Side-chain substitutions in a nanobody directed at a Catenovulum peptidylprolyl isomerase

The site on this peptidylprolyl isomerase, from an unclassified Catenovulum, mixes nonpolar side chains with charged groups and exposed backbone. A binder must cover the nonpolar surface while finding partners for any polar groups that it removes from water.

Target sequence: MVLYAGAKKSTKPQYATVQHILSRNPDRIAEAQKQLEKGAKFEMLARKYSNCPSAKKGGDLGEFKRGVMVKPFENAVFNGKIGEIVGPIKTKFGYHLIKINFLR

Starting nanobody: QVQLVESGGGLVQAGGSLRLSCTASGRTSDIDMMAWFRQAPGKERDRVSAIEFEDGSTWYHDSVKGRFTISRDNAKNTVYLQMNSLKPEDTAVYYCAAFRLNMDTMRYDPEYWGQGTQVTVSS

Backbone model:
């Protein structure tokens, strides 16, 4: 966001929009990761491999603010960059691949 | 089903300290995280600090880091906010909130709120 006089201030992002693939089985996450490297669509892989209810929406978790997700997931997202796929990340839910769609 | 009662607010001089308490009663086994929020007149309610019950992990808003400390008394179902080096801009109604971890969305949902306690910091 450009404010007064065209100066651009860096701010720490407070909101994120992400997609993810979740499985308790690390072999399934590794296979999804291999297919991502071959150019498969993240949304397709989420529908195929993810055990989260978000799989029906291509892994979309919607927008969330800092402080609402479990710490390892939140740290991975807010330390990442827009467009990056991060992971595998271990949480109490299992293993995640996370695609960062927005940070603001 | 869960009731939260805040206490410890009041009037204090700048540079002073206050300790807020929030005691949970009812079905407290469903609580996974508790947090303090504050709302100054004309402003949105902001998250100040939080503590996750499983591992004791804490979070602080940048504006309070180093001055405020959140802690939990496991035996009393009580969380505290120790507020040191208070400034006039800390003046607000402080609310306690209890969160349950939504296993489907992986979010902490704020399900219960206290009534709020006023903190006023005079210069």
């Amino acid at each position: 966001m450009v404010l007064y006089a065209g100066a651009k201030k860096s701010t720490k992002p407070q909101y994120a929009t992400v997609q993810h693939i979740l499985s308790r089985n690390p072999d399934r996450i590794a296979e999804a990761q291999k297919q991502l490297e071959k150019g498969a669509k993240f949304e397709m892989l989420a529908r195929k491999y993810s055990n989260c209810p978000s799989a029906k929406k291509g892994g979309d978790l919607g927008e969330f603010k800092r402080g609402v997700m479990v710490k390892p997931f939140e740290n991975a997202v807010f330390n990442g960059k827009i467009g990056e796929i991060v992971g595998p990340i271990k949480t109490k839910f299992g293993y995640h691949l996370i695609k960062i769609n927005f940070l603001r | 089903q869960v009731q939260l009662v805040e206490s410890g607010g009041g009037l204090v001089q700048a540079g002073g300290s206050l300790r807020l308490s929030c005691t949970a009663s009812g079905r407290t086994s469903d609580i996974d995280m508790m947090a303090w929020f504050r709302q100054a007149p004309g402003k949105e309610r902001d998250r100040v600090s939080a503590i996750e019950f499983e591992d004791g992990s804490t979070w602080y808003h940048d504006s309070v880091k180093g001055r405020f400390t959140i802690s939990r008394d496991n035996a009393k179902n009580t969380v505290y906010l120790q507020m040191n080096s208070l400034k006039p801009e800390d003046t607000a109604v402080y609310y306690c909130a209890a969160f349950r971890l939504n296993m489907d969305t992986m979010r902490y949902d704020p399900e219960y709120w206290g009534q709020g306690t006023q903190v006023t910091v005079s210069s």

All structures and binding outcomes were computational predictions, and none was measured. Residues are numbered sequentially along each chain, without an antibody scheme. Each variant carried substitutions in the nanobody and was compared with the baseline, the best design up to that point.

Variant 1. E52D in CDR2 was combined with T105S and Y108W in CDR3. The starting design could not be placed reliably on the target, so its residues had no assignable contacts. Predicted binding was reduced. The variant's placement was also uncertain, leaving the loss unexplained.

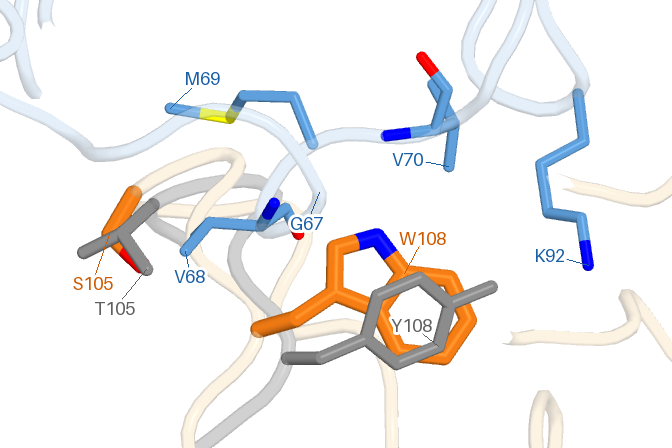
Y108W and T105S near target G67 to V70 and K92, with old side chains gray, new ones orange and target residues blue. Only one of the repeated predictions is pictured each time, with dashes for its possible hydrogen bonds; only those that persist from model to model count as bonds in the text.

Variant 2. R107Y and Y108F exchanged a positive charge for an aromatic ring and removed the neighbouring hydroxyl in CDR3. The predicted effect was negative, and no dependable binding mode emerged to show why.

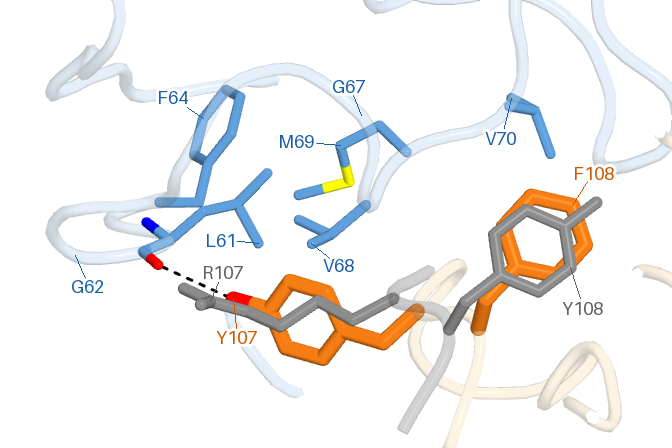
R107Y and Y108F beside target L61, F64 and G67 to V70.

Variant 3. E54R reversed a CDR2 charge, T58S and D104S introduced serines, and M106Y replaced a flexible CDR3 side chain with a ring. This variant was predicted to bind worse, with its contacts unresolved.

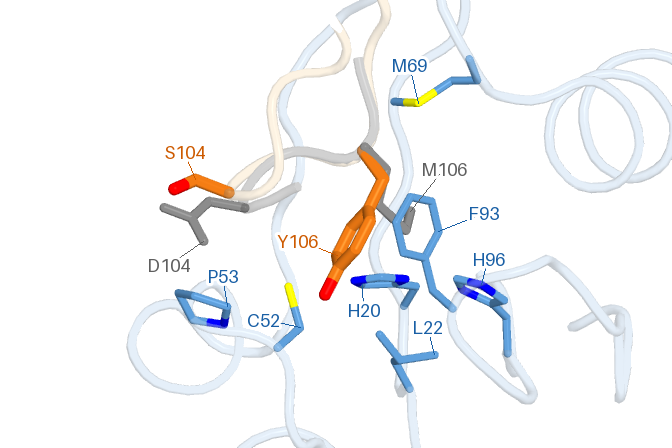
M106Y and D104S near target H20, L22, P53, F93 and H96.

Variant 4. M106F, R107K and Y108F altered consecutive CDR3 residues while preserving charge. A predicted loss followed, again without an interpretable interface.

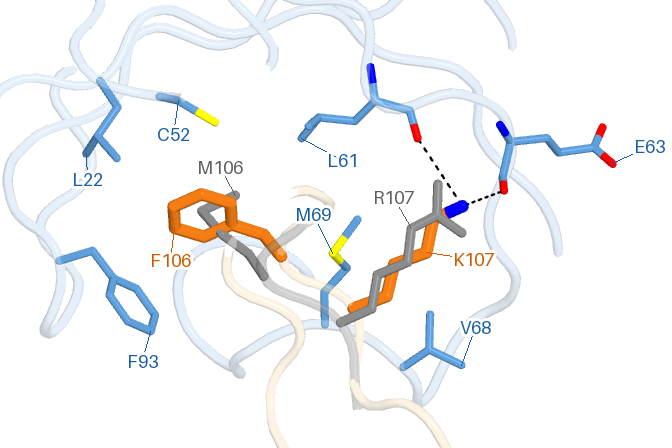
M106F and R107K near target L61, E63, M69 and F93.

Variant 5. E54D shortened a CDR2 acid, and M103P constrained the CDR3 backbone. Predicted binding was essentially unchanged. The variant could nevertheless be positioned, with D54 forming a salt bridge to target K92 and P103 grazing target F93. These contacts brought no clear advantage, and the starting design remained the baseline.

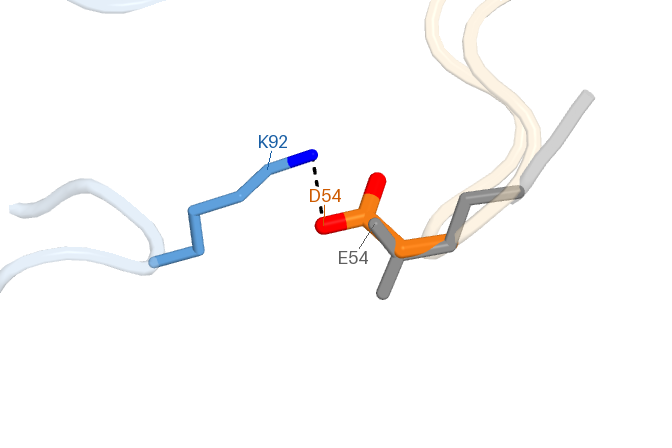
E54D beside target K92.

Variant 6. E54G and R107N removed opposite charges from CDR2 and CDR3, alongside Y108F. Predicted binding was reduced, and the modelled complex was too uncertain to suggest a cause.

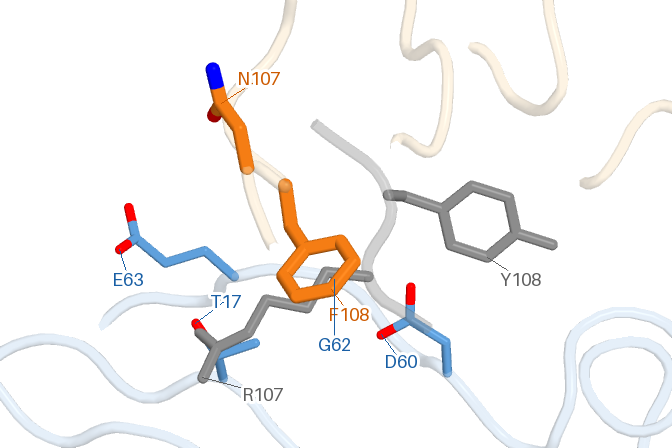
Y108F and R107N near target T17, D60, G62 and E63, with the old binder superimposed on the new pose.

Variant 7. S57A and T58Y changed adjacent CDR2 residues, while M103R added a positive charge to CDR3. The predicted effect was positive, and this variant became the baseline. A57 rested against target K71, Y58 made a backbone hydrogen bond to the same lysine, and R103 lay against target F93. Alanine suits the hydrocarbon stem of lysine, and arginine can pack along an aromatic ring. Either contact may have helped, although no substitution was tested alone.

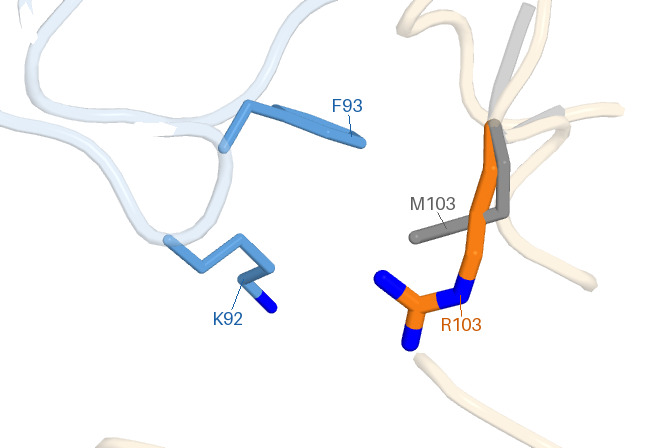
M103R beside target K92 and F93.

Variant 8. Y58T restored threonine where the binder's backbone bonded to target K71, and D109E lengthened a CDR3 acid with no persistent target contact. Predicted binding improved, giving a baseline that carried S57A, M103R and D109E. T58 kept the hydrogen bond, which evidently did not require tyrosine. E109 still had no stable partner on the target, and binder E54 lost its packing against target K92 while retaining a salt bridge. The contacts did not explain the gain.

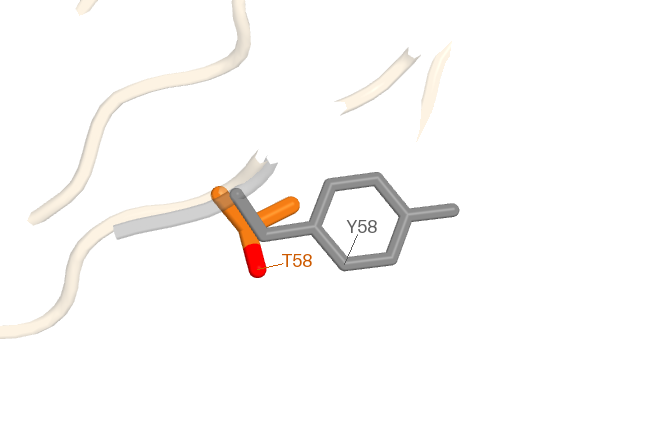
Y58T, with no target residue near enough to be drawn.

Variant 9. L101W, D104Y and R107E added bulk and reversed a charge in CDR3. L101 had packed against target V70 and F93, and D104 against target P53. R107 had hydrogen-bonded to the target backbone at L61 and E63 while lying across V68 and M69. The predicted loss was large, and the variant had no reliable placement. Glutamate cannot replace arginine as a hydrogen-bond donor, which may have contributed, as may crowding by the new rings.

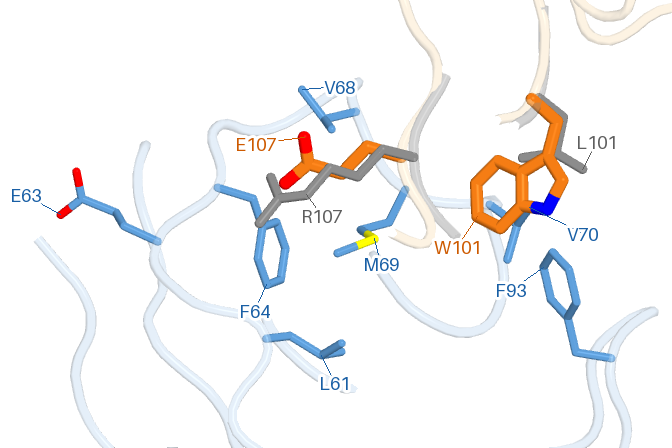
R107E and L101W near target L61, E63, V70 and F93, with the variant superimposed on the baseline pose.

Variant 10. E52T, D104N and Y108S were combined. E52 had hydrogen-bonded to the backbone of target K71, and D104 had touched target P53. Y108 had paired backbone to backbone with target V68 and covered M69 and V70. The variant was predicted to bind far worse, and its contacts could not be assigned. Threonine may have been too short to reach the K71 backbone, and serine too small and polar to cover V70.

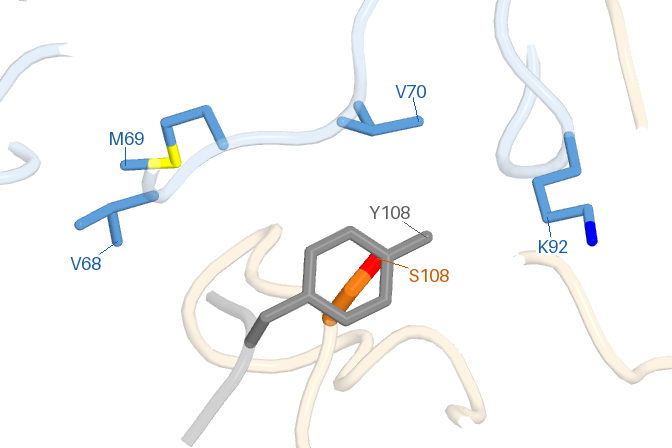
Y108S beside target V68, M69, V70 and K92.

Variant 11. T58D, L101M, R103F and R107S changed residues that had contacted target K71 (T58), V70 and F93 (L101), F93 (R103), and the L61 and E63 backbone (R107). The predicted effect was strongly negative, with no trustworthy complex. Serine probably could not span the contacts of R107, but the individual effects were inseparable.

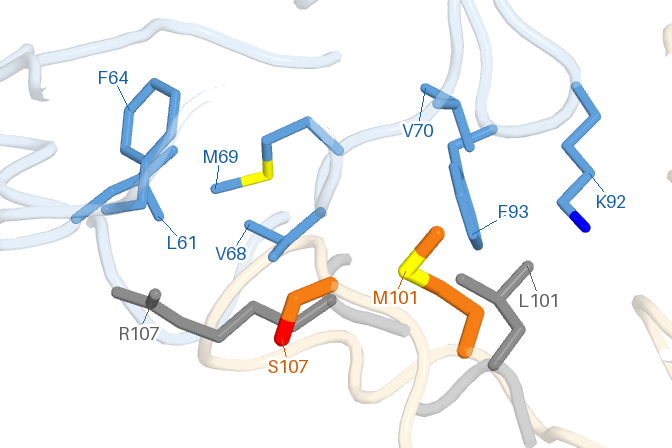
R107S and L101M near target L61, V68, M69, V70 and F93.

Variant 12. E52D, E54L, R103V and D104G affected, respectively, the hydrogen bond to target K71, the salt bridge to K92, and packing against F93 and P53. Predicted binding was greatly reduced. No new contacts could be established, though shorter or uncharged side chains plausibly weakened several interactions together.

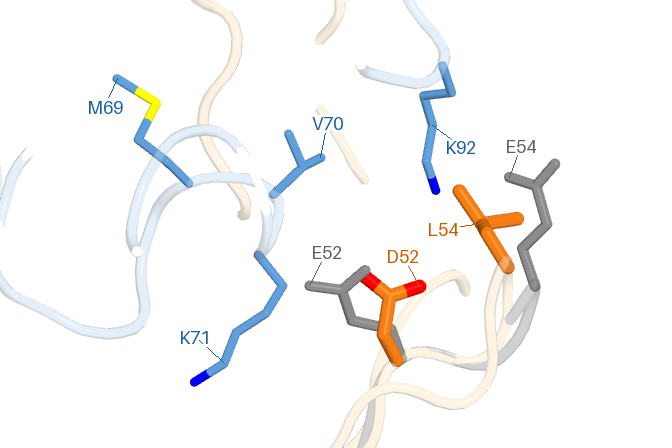
E52D and E54L near target M69, V70, K71 and K92, with the variant superimposed on the baseline pose.

Variant 13. R103T, T105F, M106I and R107F remodelled CDR3. R103 had touched target F93, T105 had brushed target L61 and M69, and M106 had nestled among target H20, F73, F93 and H96. R107 had bonded to the target backbone. A large predicted loss resulted, and the binding mode became uncertain. Phenylalanine lacks arginine's hydrogen-bond donors, and branched isoleucine may have fitted less readily than flexible methionine.

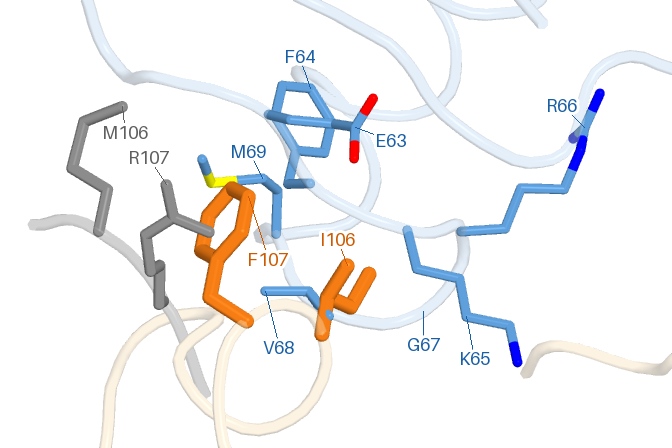
R107F and M106I near target E63 to M69, with the variant superimposed on the baseline pose.

Variant 14. E52Q, E54G, R103G and D104L neutralized the residues that had contacted target K71, K92, F93 and P53, respectively. The variant was predicted to bind much worse and could not be positioned with confidence. The glycines may have both removed contacts and loosened the loops.

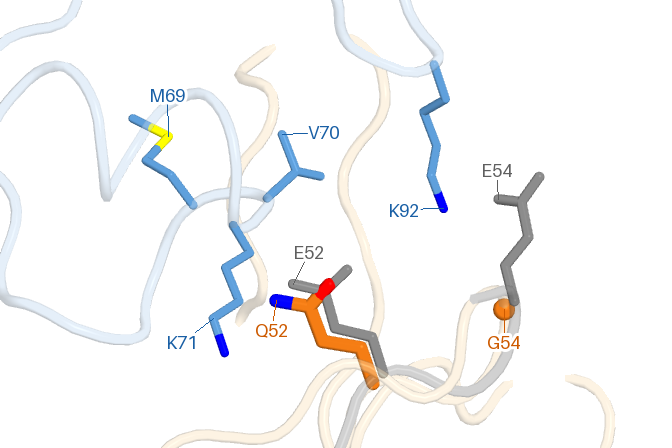
E52Q and E54G near target M69, V70, K71 and K92.

Variant 15. D104L replaced the acid against target P53, and R107K replaced the arginine bonded to target L61 and E63. The predicted effect was negative. L104 only skimmed target C52 and P53. K107 kept the bond to target L61 and the packing against V68 and M69, but lost the bond to E63. This suggested that arginine's forked hydrogen-bonding group mattered beyond its charge, although D104L may have shared responsibility.

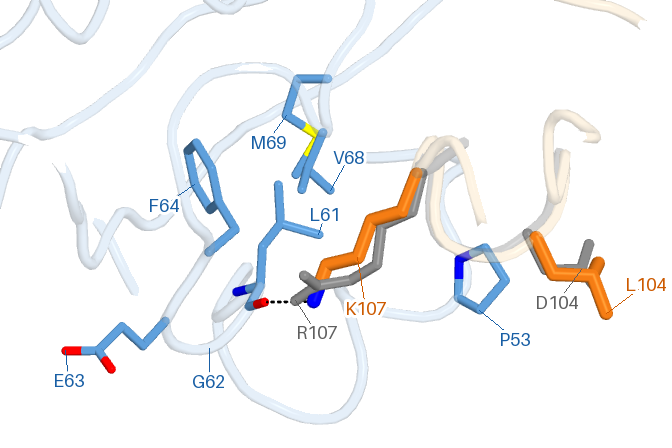
R107K and D104L near target P53, L61, E63, V68 and M69.

Variant 16. D30S in CDR1 accompanied R103F, D104S and Y108L. D30 had made no lasting target contact, whereas R103 had touched target F93, D104 target P53, and Y108 target V68, M69 and V70. The predicted gain was large, and the variant became the baseline. F103 reached target L22, C52 and P53 as well as F93, while S104 stayed against P53. L108 kept the backbone bond to target V68 and the packing against V70, but no longer touched M69. Elsewhere, binder D32 replaced E54 as the salt-bridge partner of target K92, and binder E52 gained packing against target V70. Binder T58 lost its bond to target K71, and framework R47 its packing against target G67. Broader nonpolar coverage by F103 was a plausible contributor. However, R103F had also appeared in variant 11, so any benefit probably depended on the surrounding residues.

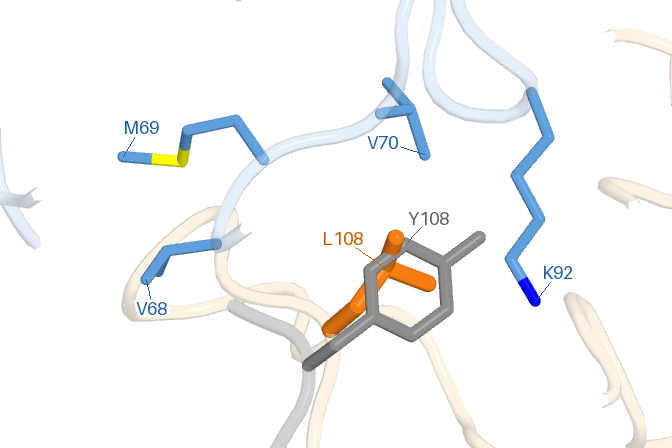
Y108L beside target V68, M69, V70 and K92.

Variant 16 was the best design overall, differing from the start by D30S, S57A, M103F, D104S, Y108L and D109E. It was predicted to bind far better than the starting nanobody, and its interface was modelled with moderate confidence.

Final sequence: QVQLVESGGGLVQAGGSLRLSCTASGRTSSIDMMAWFRQAPGKERDRVSAIEFEDGATWYHDSVKGRFTISRDNAKNTVYLQMNSLKPEDTAVYYCAAFRLNFSTMRLEPEYWGQGTQVTVSS

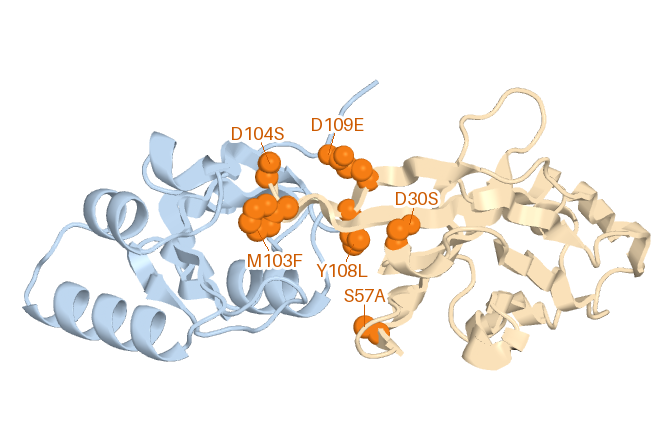
The final complex, with the target pale blue, the binder pale orange and side chains that differ from the start as orange spheres.

For this target, the predictions favored a CDR3 that combined nonpolar packing with hydrogen bonds to the target backbone. Binder L101, F103 and M106 surrounded target F93, with the phenylalanine extending to L22, C52 and P53 and the methionine to H20 and H96. Binder R107 bridged the target backbone at L61 and E63, while a small serine at 104 and an aliphatic leucine at 108 sufficed for packing. Outside CDR3, the favored binder had an acid near target K92, glutamate at 52 and alanine at 57 against target K71, and framework R47 bonded to the backbone of target G67. Every variant that replaced binder E52, L101, M106 or R107 had reduced predicted binding, even when the replacement was conservative. Those substitutions always came with others, but the predictions favored keeping these residues and avoiding the removal of several contacting side chains at once.